# Reshaping a minibinder's interface with a DUF6471 protein

The target is a DUF6471 domain-containing protein from Alteromonadaceae: MDPQESINNRIALEPYKLAVKRYIRAMMMLKGVKYEDLSDALASRGIVIKAGNLRSKINKGMIATDLFIALIEILDVQQTAMVDILKLLDQSSENS

The starting binder is this 90-residue minibinder: MSEEEFERLLEESPGGRRVFREILRRIAPTRPSGSPLFRRAAARLGFDLDALDEEEAREAREQLLDFLEFAMVSKNEEARRVLRELIEAD

The site centres on a target helix that presents R22 and R25 beside a hydrophobic run, A26 through L30. Around it lie the target's G32 to K34 loop and its helical residues Y35, R55, N59, K87, L88 and Q91. The starting binder meets this surface mostly with helix 4, with further contacts from helices 2, 3 and 5.

All structures and shifts in binding here are computed, not measured. Each design is made from the best one so far, which I call the template, and is compared with it. Changes always refer to binder positions.

## Design 1

A to I at position 79 is predicted to be binding-neutral. In helix 5, the alanine only grazes target L30, while isoleucine rests against it. Elsewhere, binder R17 loses its packing against target Q91 and its hydrogen bond to that residue's backbone, so the gain and losses may cancel. The starting binder remains the template.

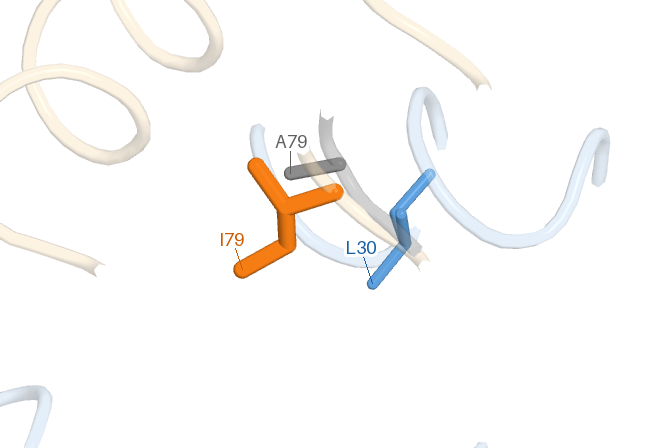
A to I at position 79, with the old side chain in gray, the new one in orange and target L30 in blue. Here and below, any dashes link polar atoms that lie close in one sampled model; only those that persist from model to model count as bonds in the text.

## Design 2

With M to V at position 72, the binder's predicted grip on the target tightens. Neither side chain at this helix 4 position holds a steady contact with the target, and binder R17 loses its hydrogen bond to the backbone of target Q91. The contacts don't explain the improvement. V72 goes into the template.

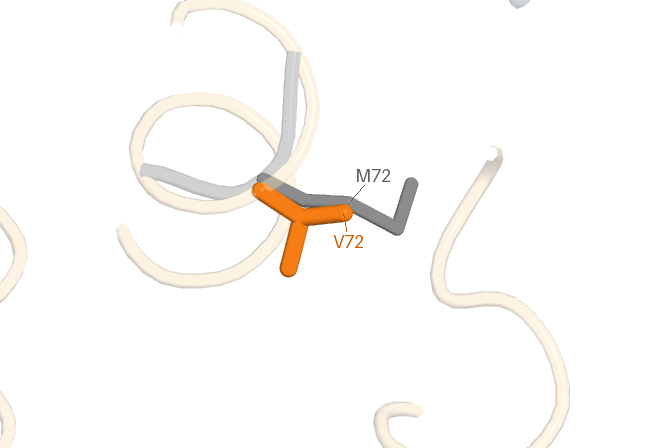
M to V at position 72, with no target residue near enough to draw.

## Design 3

E to Q at position 62, within the binding region, is predicted to disfavor binding. The helix 4 glutamate forms a salt bridge with target R25, whereas glutamine just lies against that arginine. The two side chains are nearly the same size, so the missing negative charge is the likely cost. The template keeps E62.

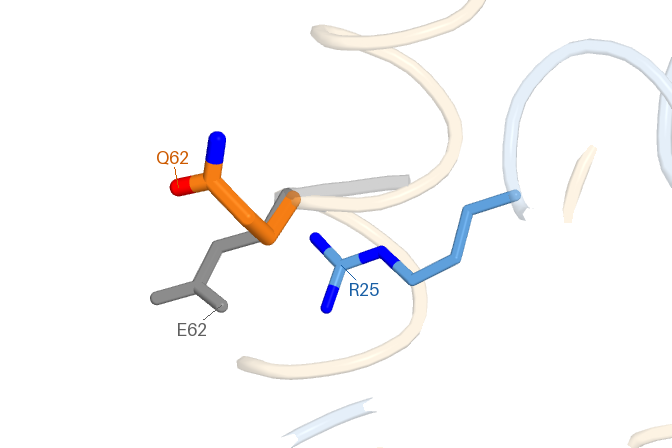
E to Q at position 62, beside target R25.

## Design 4

Q to E at position 63 underperforms the template by a wide margin in the predictions. The helix 4 glutamine leans on target R25 and hydrogen-bonds to its backbone. The variant cannot be placed reliably, so its contacts are unknown. An acid near arginine sounds attractive, but glutamate's side chain cannot donate a hydrogen bond, and its charge may be costly to bury here. The change is dropped.

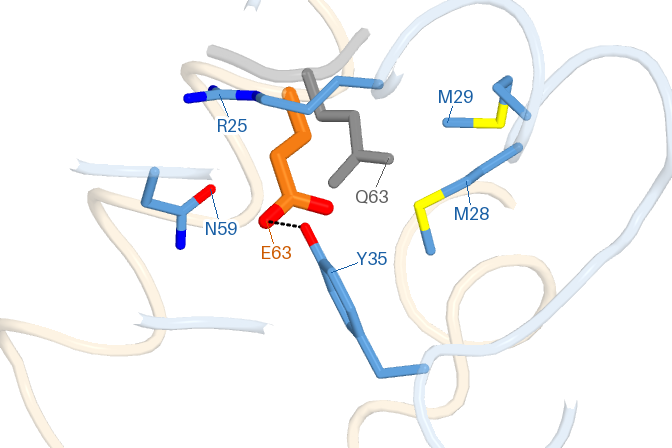
Q to E at position 63, with target R25, M28, M29, Y35 and N59.

## Design 5

Computationally, the binder carrying Q to M at position 63 binds more favorably than the template. Methionine gives up the hydrogen bond but stays against target R25 and also reaches target M28 and Y35. Binder L45 picks up target M28, and binder E59 gains a hydrogen bond to target Y35. Together with the glutamate result, this suggests a spot that suits a flexible, nonpolar side chain. M63 is carried forward.

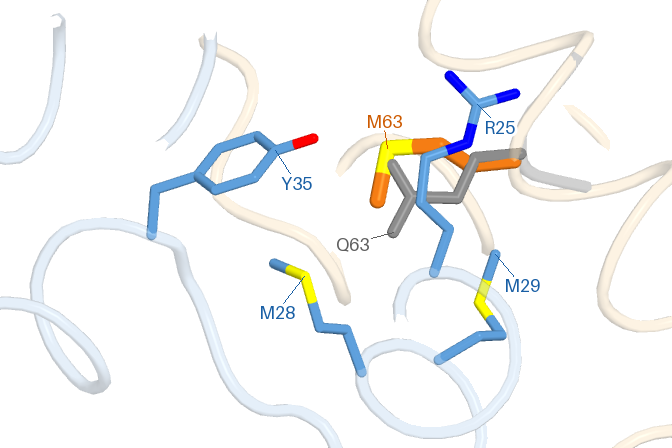
Q to M at position 63, among target R25, M28, M29 and Y35.

## Design 6

Taken on its own, L to A at position 64 appears to strongly disfavor binding in the model. The helix 4 leucine sits against target M29, and alanine has no lasting target contact. A lone methyl group probably leaves a gap beside that methionine, and may also support the binder's own fold less well. L64 stays.

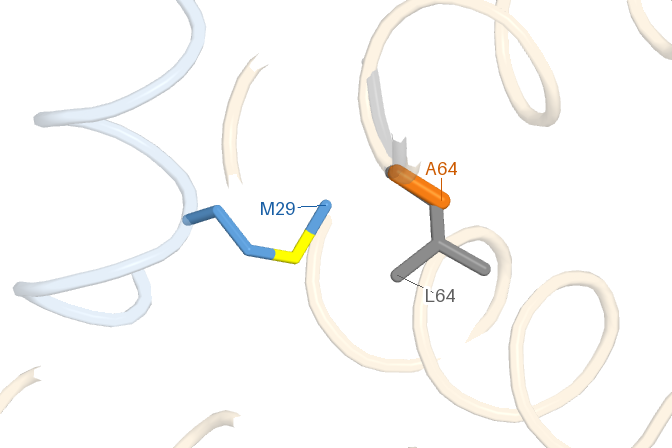
L to A at position 64, next to target M29.

## Design 7

E to R at position 59 with F to K at position 67 is a large predicted loss for binding. Both sit in helix 4. Binder E59 forms a salt bridge with target R55 and hydrogen-bonds to target Y35 and N59, while binder F67 covers target A26, M29 and L30.

No trustworthy bound arrangement emerges for the variant. Arginine could repel target R55, and lysine would bring charge onto a hydrophobic patch, but the effects can't be separated. Neither change is kept.

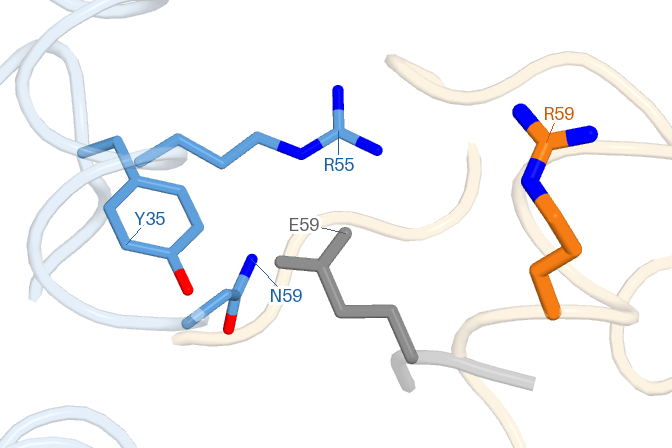
E to R at position 59, laid onto the template's pose, with target Y35, R55 and N59.

## Design 8

With R to S at position 17 and E to S at position 59, the modelled grip loosens sharply. Binder R17, in helix 2, touches target N95 and sits near the like charge of target R22; serine there has no steady partner. Binder S59 only brushes target N59, losing the glutamate's salt bridge and hydrogen bonds. Any relief from repulsion seems outweighed by lost contacts, and the template stands.

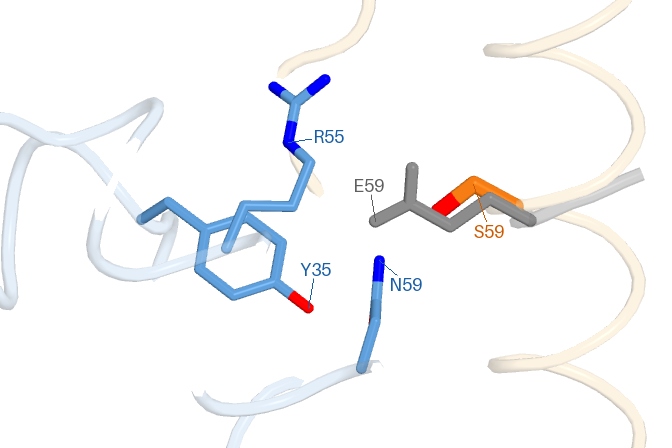
E to S at position 59, with target Y35, R55 and N59.

## Design 9

Within the binding region, L to N at position 45 plus E to Y at position 62 is predicted to disfavor binding heavily. The helix 3 leucine contacts target M28 and M29. Asparagine keeps the latter contact and hydrogen-bonds to the backbone of target M28 and V33. Tyrosine trades the salt bridge to target R25 for a backbone hydrogen bond.

Binder M63 also loses target Y35, and binder L64 loses target M29. The new hydrogen bonds apparently don't repay the lost packing and charge pairing. Both changes are discarded.

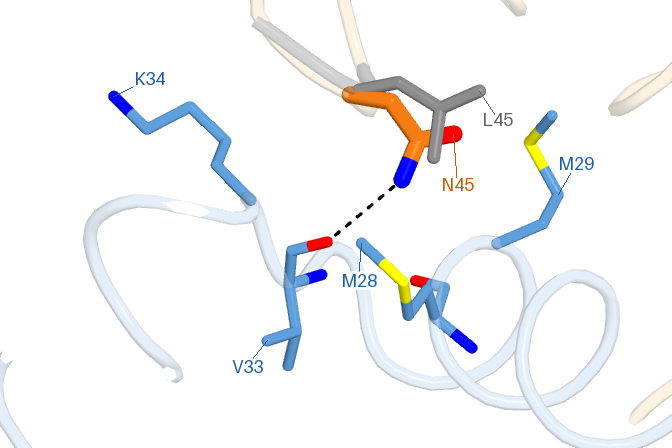
L to N at position 45, with target M28, M29, V33 and K34.

## Design 10

The pair G to W at position 46 and E to V at position 69 is computed to fall far short of the template. The loop glycine hardly reaches target K34, while tryptophan lies across target G32 and K34. In helix 4, valine retains only a trace of the glutamate's contact with target L88.

Binder R44, E59 and M63 also lose packing against target G32, N59 and Y35, respectively. A bulkier loop or the shorter reach at position 69 could be responsible. The template is unchanged.

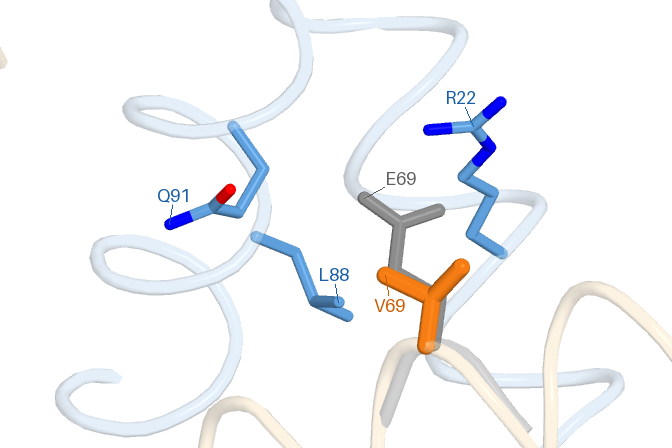
E to V at position 69, with target R22, L88 and Q91.

## Design 11

Computationally, the binder with G to A at position 15 and E to D at position 59 binds less favorably than the template. The loop glycine's backbone hydrogen bond to target Q91 gives way to a faint contact with target E94. Aspartate keeps the salt bridge to target R55 and the hydrogen bond to target N59, but loses packing against both and the bond to target Y35.

Binder R18 gains a salt bridge with target E94, while binder R21 approaches the like-charged target R22. Either change could be the cost, and neither is kept.

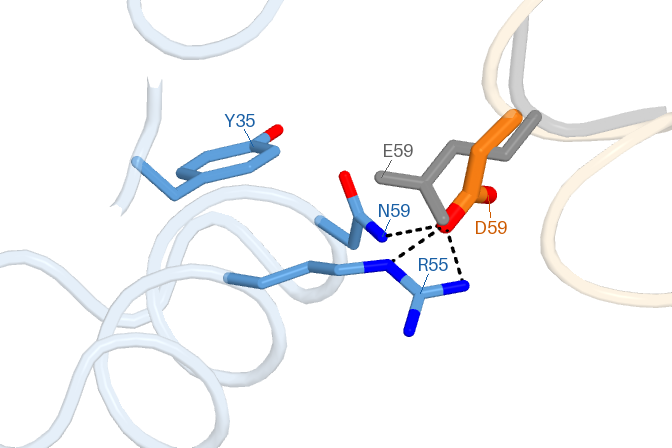
E to D at position 59, with target Y35, R55 and N59.

## Design 12

Taken together, R to I at position 44 and V to L at position 82 appear to favor binding in the model. In helix 3, binder R44 touches target M29 and G32 and hydrogen-bonds to the backbone of target M29 and L30. Isoleucine instead nestles among target M28, M29 and V33, and its backbone hydrogen-bonds to that of target Y35. In helix 5, leucine settles onto target L30, which valine only skims.

Binder R40 takes over the old arginine's hydrogen bonds and contacts target M29. Binder A41 and L45 lose that methionine, and L45 also leaves target M28. Better hydrophobic fit with the hydrogen bonds preserved is a plausible explanation, though neither change can be credited alone. Both enter the template.

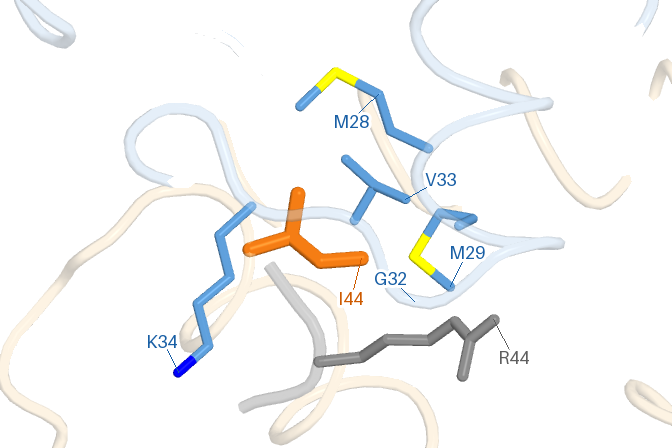
R to I at position 44, with the old binder laid onto the new pose beside target M28, M29, G32, V33 and K34.

## Design 13

G to N at position 15 with E to L at position 59 is a predicted loss for binding. Loop position 15 is at the fringe of target Q91 before and after. Leucine gives up the salt bridge to target R55 and the hydrogen bond to target N59, and plausibly suits those polar partners poorly.

Other contacts shift too: binder L45 gains target R55 and binder M63 gains target M28, while binder L64 loses target M29 and binder R17 loses target R22. The pair is set aside.

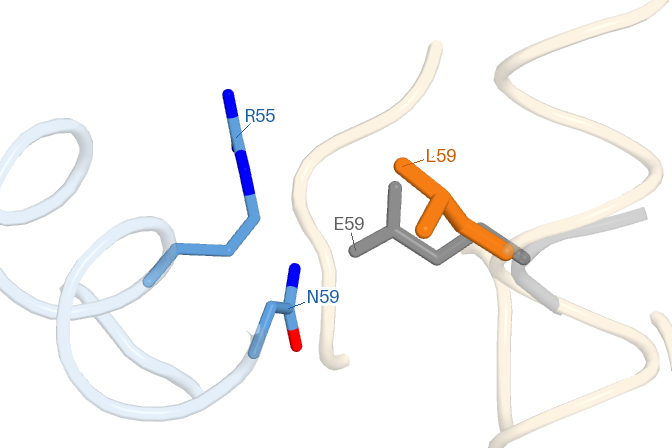
E to L at position 59, with target R55 and N59.

## Design 14

With L to S at position 45, the predicted grip neither tightens nor loosens appreciably. In this template the leucine rests on target Y35. Serine makes only glancing contact with target Y35 and R55, while binder A41 regains target M29. With binder I44 now covering the target's methionines, position 45 may matter little. The template retains L45.

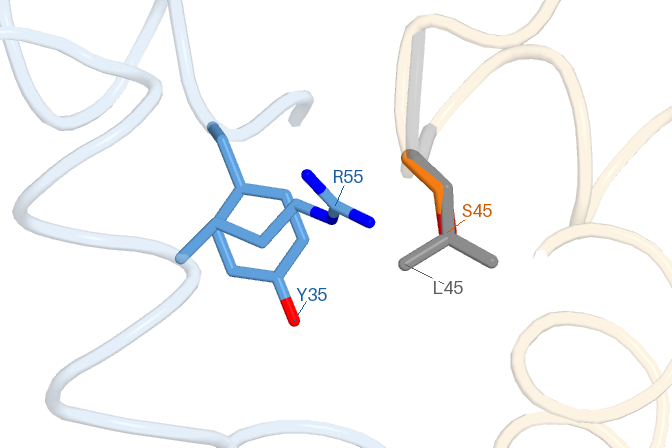
L to S at position 45, with target Y35 and R55.

## Design 15

E to D at position 59 plus N to D at position 76 has a neutral predicted influence on binding. Binder D59 keeps the hydrogen bond to target N59 and switches its salt bridge from target R55 to R25, adding a backbone hydrogen bond there. Loop position 76 scarcely meets target L30 either way.

Binder L45 now engages target R55, and binder D66 pairs with target R22. These shifts may compensate for the shorter acid. The template stays as it is.

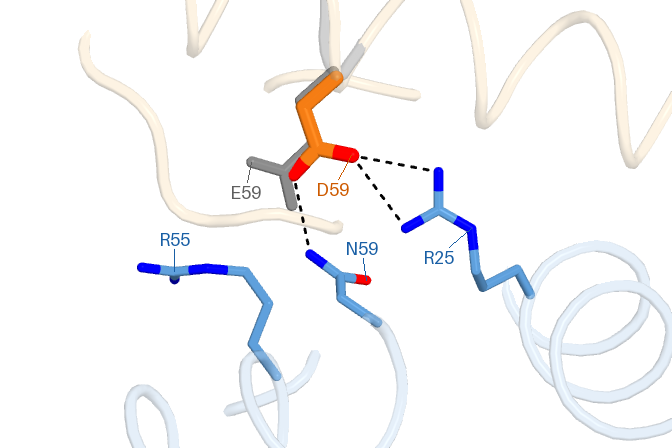
E to D at position 59, with target R25, R55 and N59.

## Design 16

The combination of P to N at position 14 and R to I at position 40 is predicted to underperform the template. Loop position 14 stays marginal to target Q91. In helix 3, isoleucine still touches target M29 but cannot replace arginine's hydrogen bonds to the backbone of target M29 and L30.

That loss may outweigh a new salt bridge between binder D66 and target R22, although removing proline could also loosen the loop. Neither change is adopted.

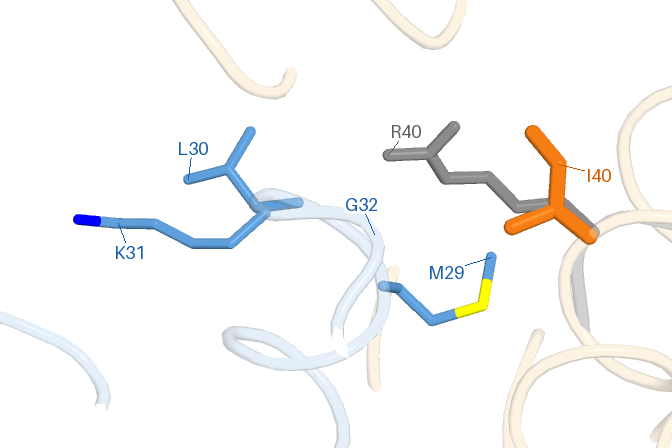
R to I at position 40, with target M29, L30, K31 and G32.

## Design 17

Computationally, the binder carrying E to L at position 62 compares unfavorably with the template. Here the glutamate makes a backbone hydrogen bond to target R25, which leucine hardly touches. Although this template shows no salt bridge there, the result echoes the glutamine change and suggests that negative charge near that arginine is useful. E62 is retained.

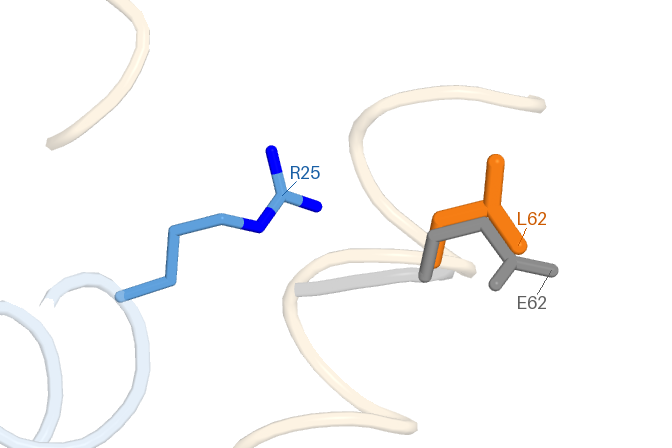
E to L at position 62, beside target R25.

## Design 18

On its own, E to I at position 69 appears to disfavor binding in the model. The glutamate lies along target L88, whereas isoleucine contacts target R22, which binder R17 lets go. Binder D66, F67 and F70 gain contacts with target R22, A26 and L88, respectively, without rescuing the design. As with valine, a side chain that branches near the backbone may fit poorly here. E69 stays.

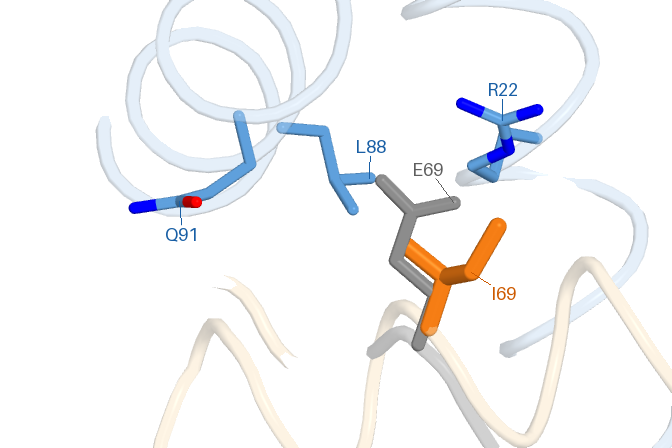
E to I at position 69, with target R22, L88 and Q91.

## Design 19

V to A at position 73 is a predicted loss for binding. In helix 4, alanine still meets target K87, L88 and Q91, and even adds a backbone hydrogen bond to the last. Among several shifts elsewhere, binder E69 loses target L88. The smaller side chain may fill this patch less snugly, but the contacts give no clear explanation. The template keeps V73.

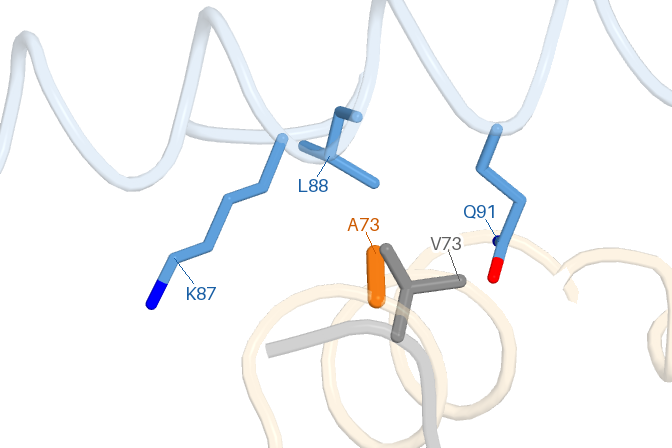
V to A at position 73, with target K87, L88 and Q91.

## What this target wants from a binder

The best binder overall is design 12: MSEEEFERLLEESPGGRRVFREILRRIAPTRPSGSPLFRRAAAILGFDLDALDEEEAREAREMLLDFLEFAVVSKNEEARRLLRELIEAD

It carries M to V at position 72, Q to M at position 63, R to I at position 44 and V to L at position 82. It is predicted to bind far better than the starting binder, with a confidently modelled interface.

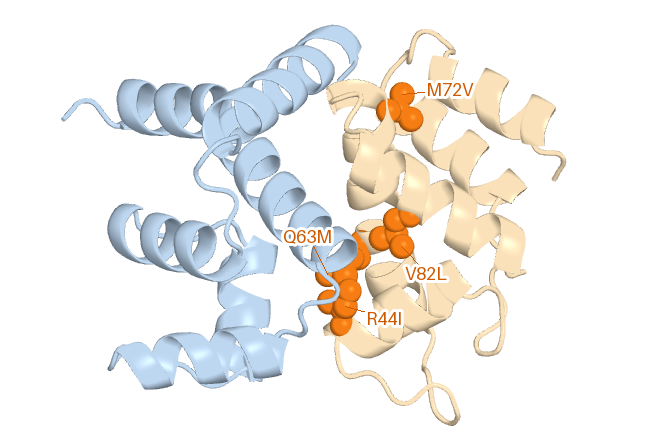
The final complex, with the target in pale blue, the binder in pale orange and side chains that differ from the start as orange spheres.

The predictions favor nonpolar cover over the target's A26 to L30 stretch and nearby V33 and Y35. Binder I44, M63, L64, F67, F70 and L82 supply it. The evidence is cleanest for methionine at 63 and leucine at 64, since positions 44, 67 and 82 change only in pairs and 70 is never varied. Valine is favored over alanine at 73, against target K87, L88 and Q91, and over methionine at 72 for reasons the contacts don't reveal.

Around that patch, the predictions favor acids facing the target's arginines: binder E59 at target R55, and binder E62 at target R25 alongside the unvaried binder D66. Aspartate at 59 is tolerated in one pairing but not another. They also favor glutamate at 69, along target L88, and probably an arginine in helix 3 that can hydrogen-bond to the backbone of target M29 and L30.

On the same predicted evidence, avoid putting charge into the hydrophobic centre, shrinking positions 64 or 73 to alanine, or giving up the acids at 59, 62 and 69. Added hydrophobicity appears to help over the target's methionines, but not where it replaces one of those acids.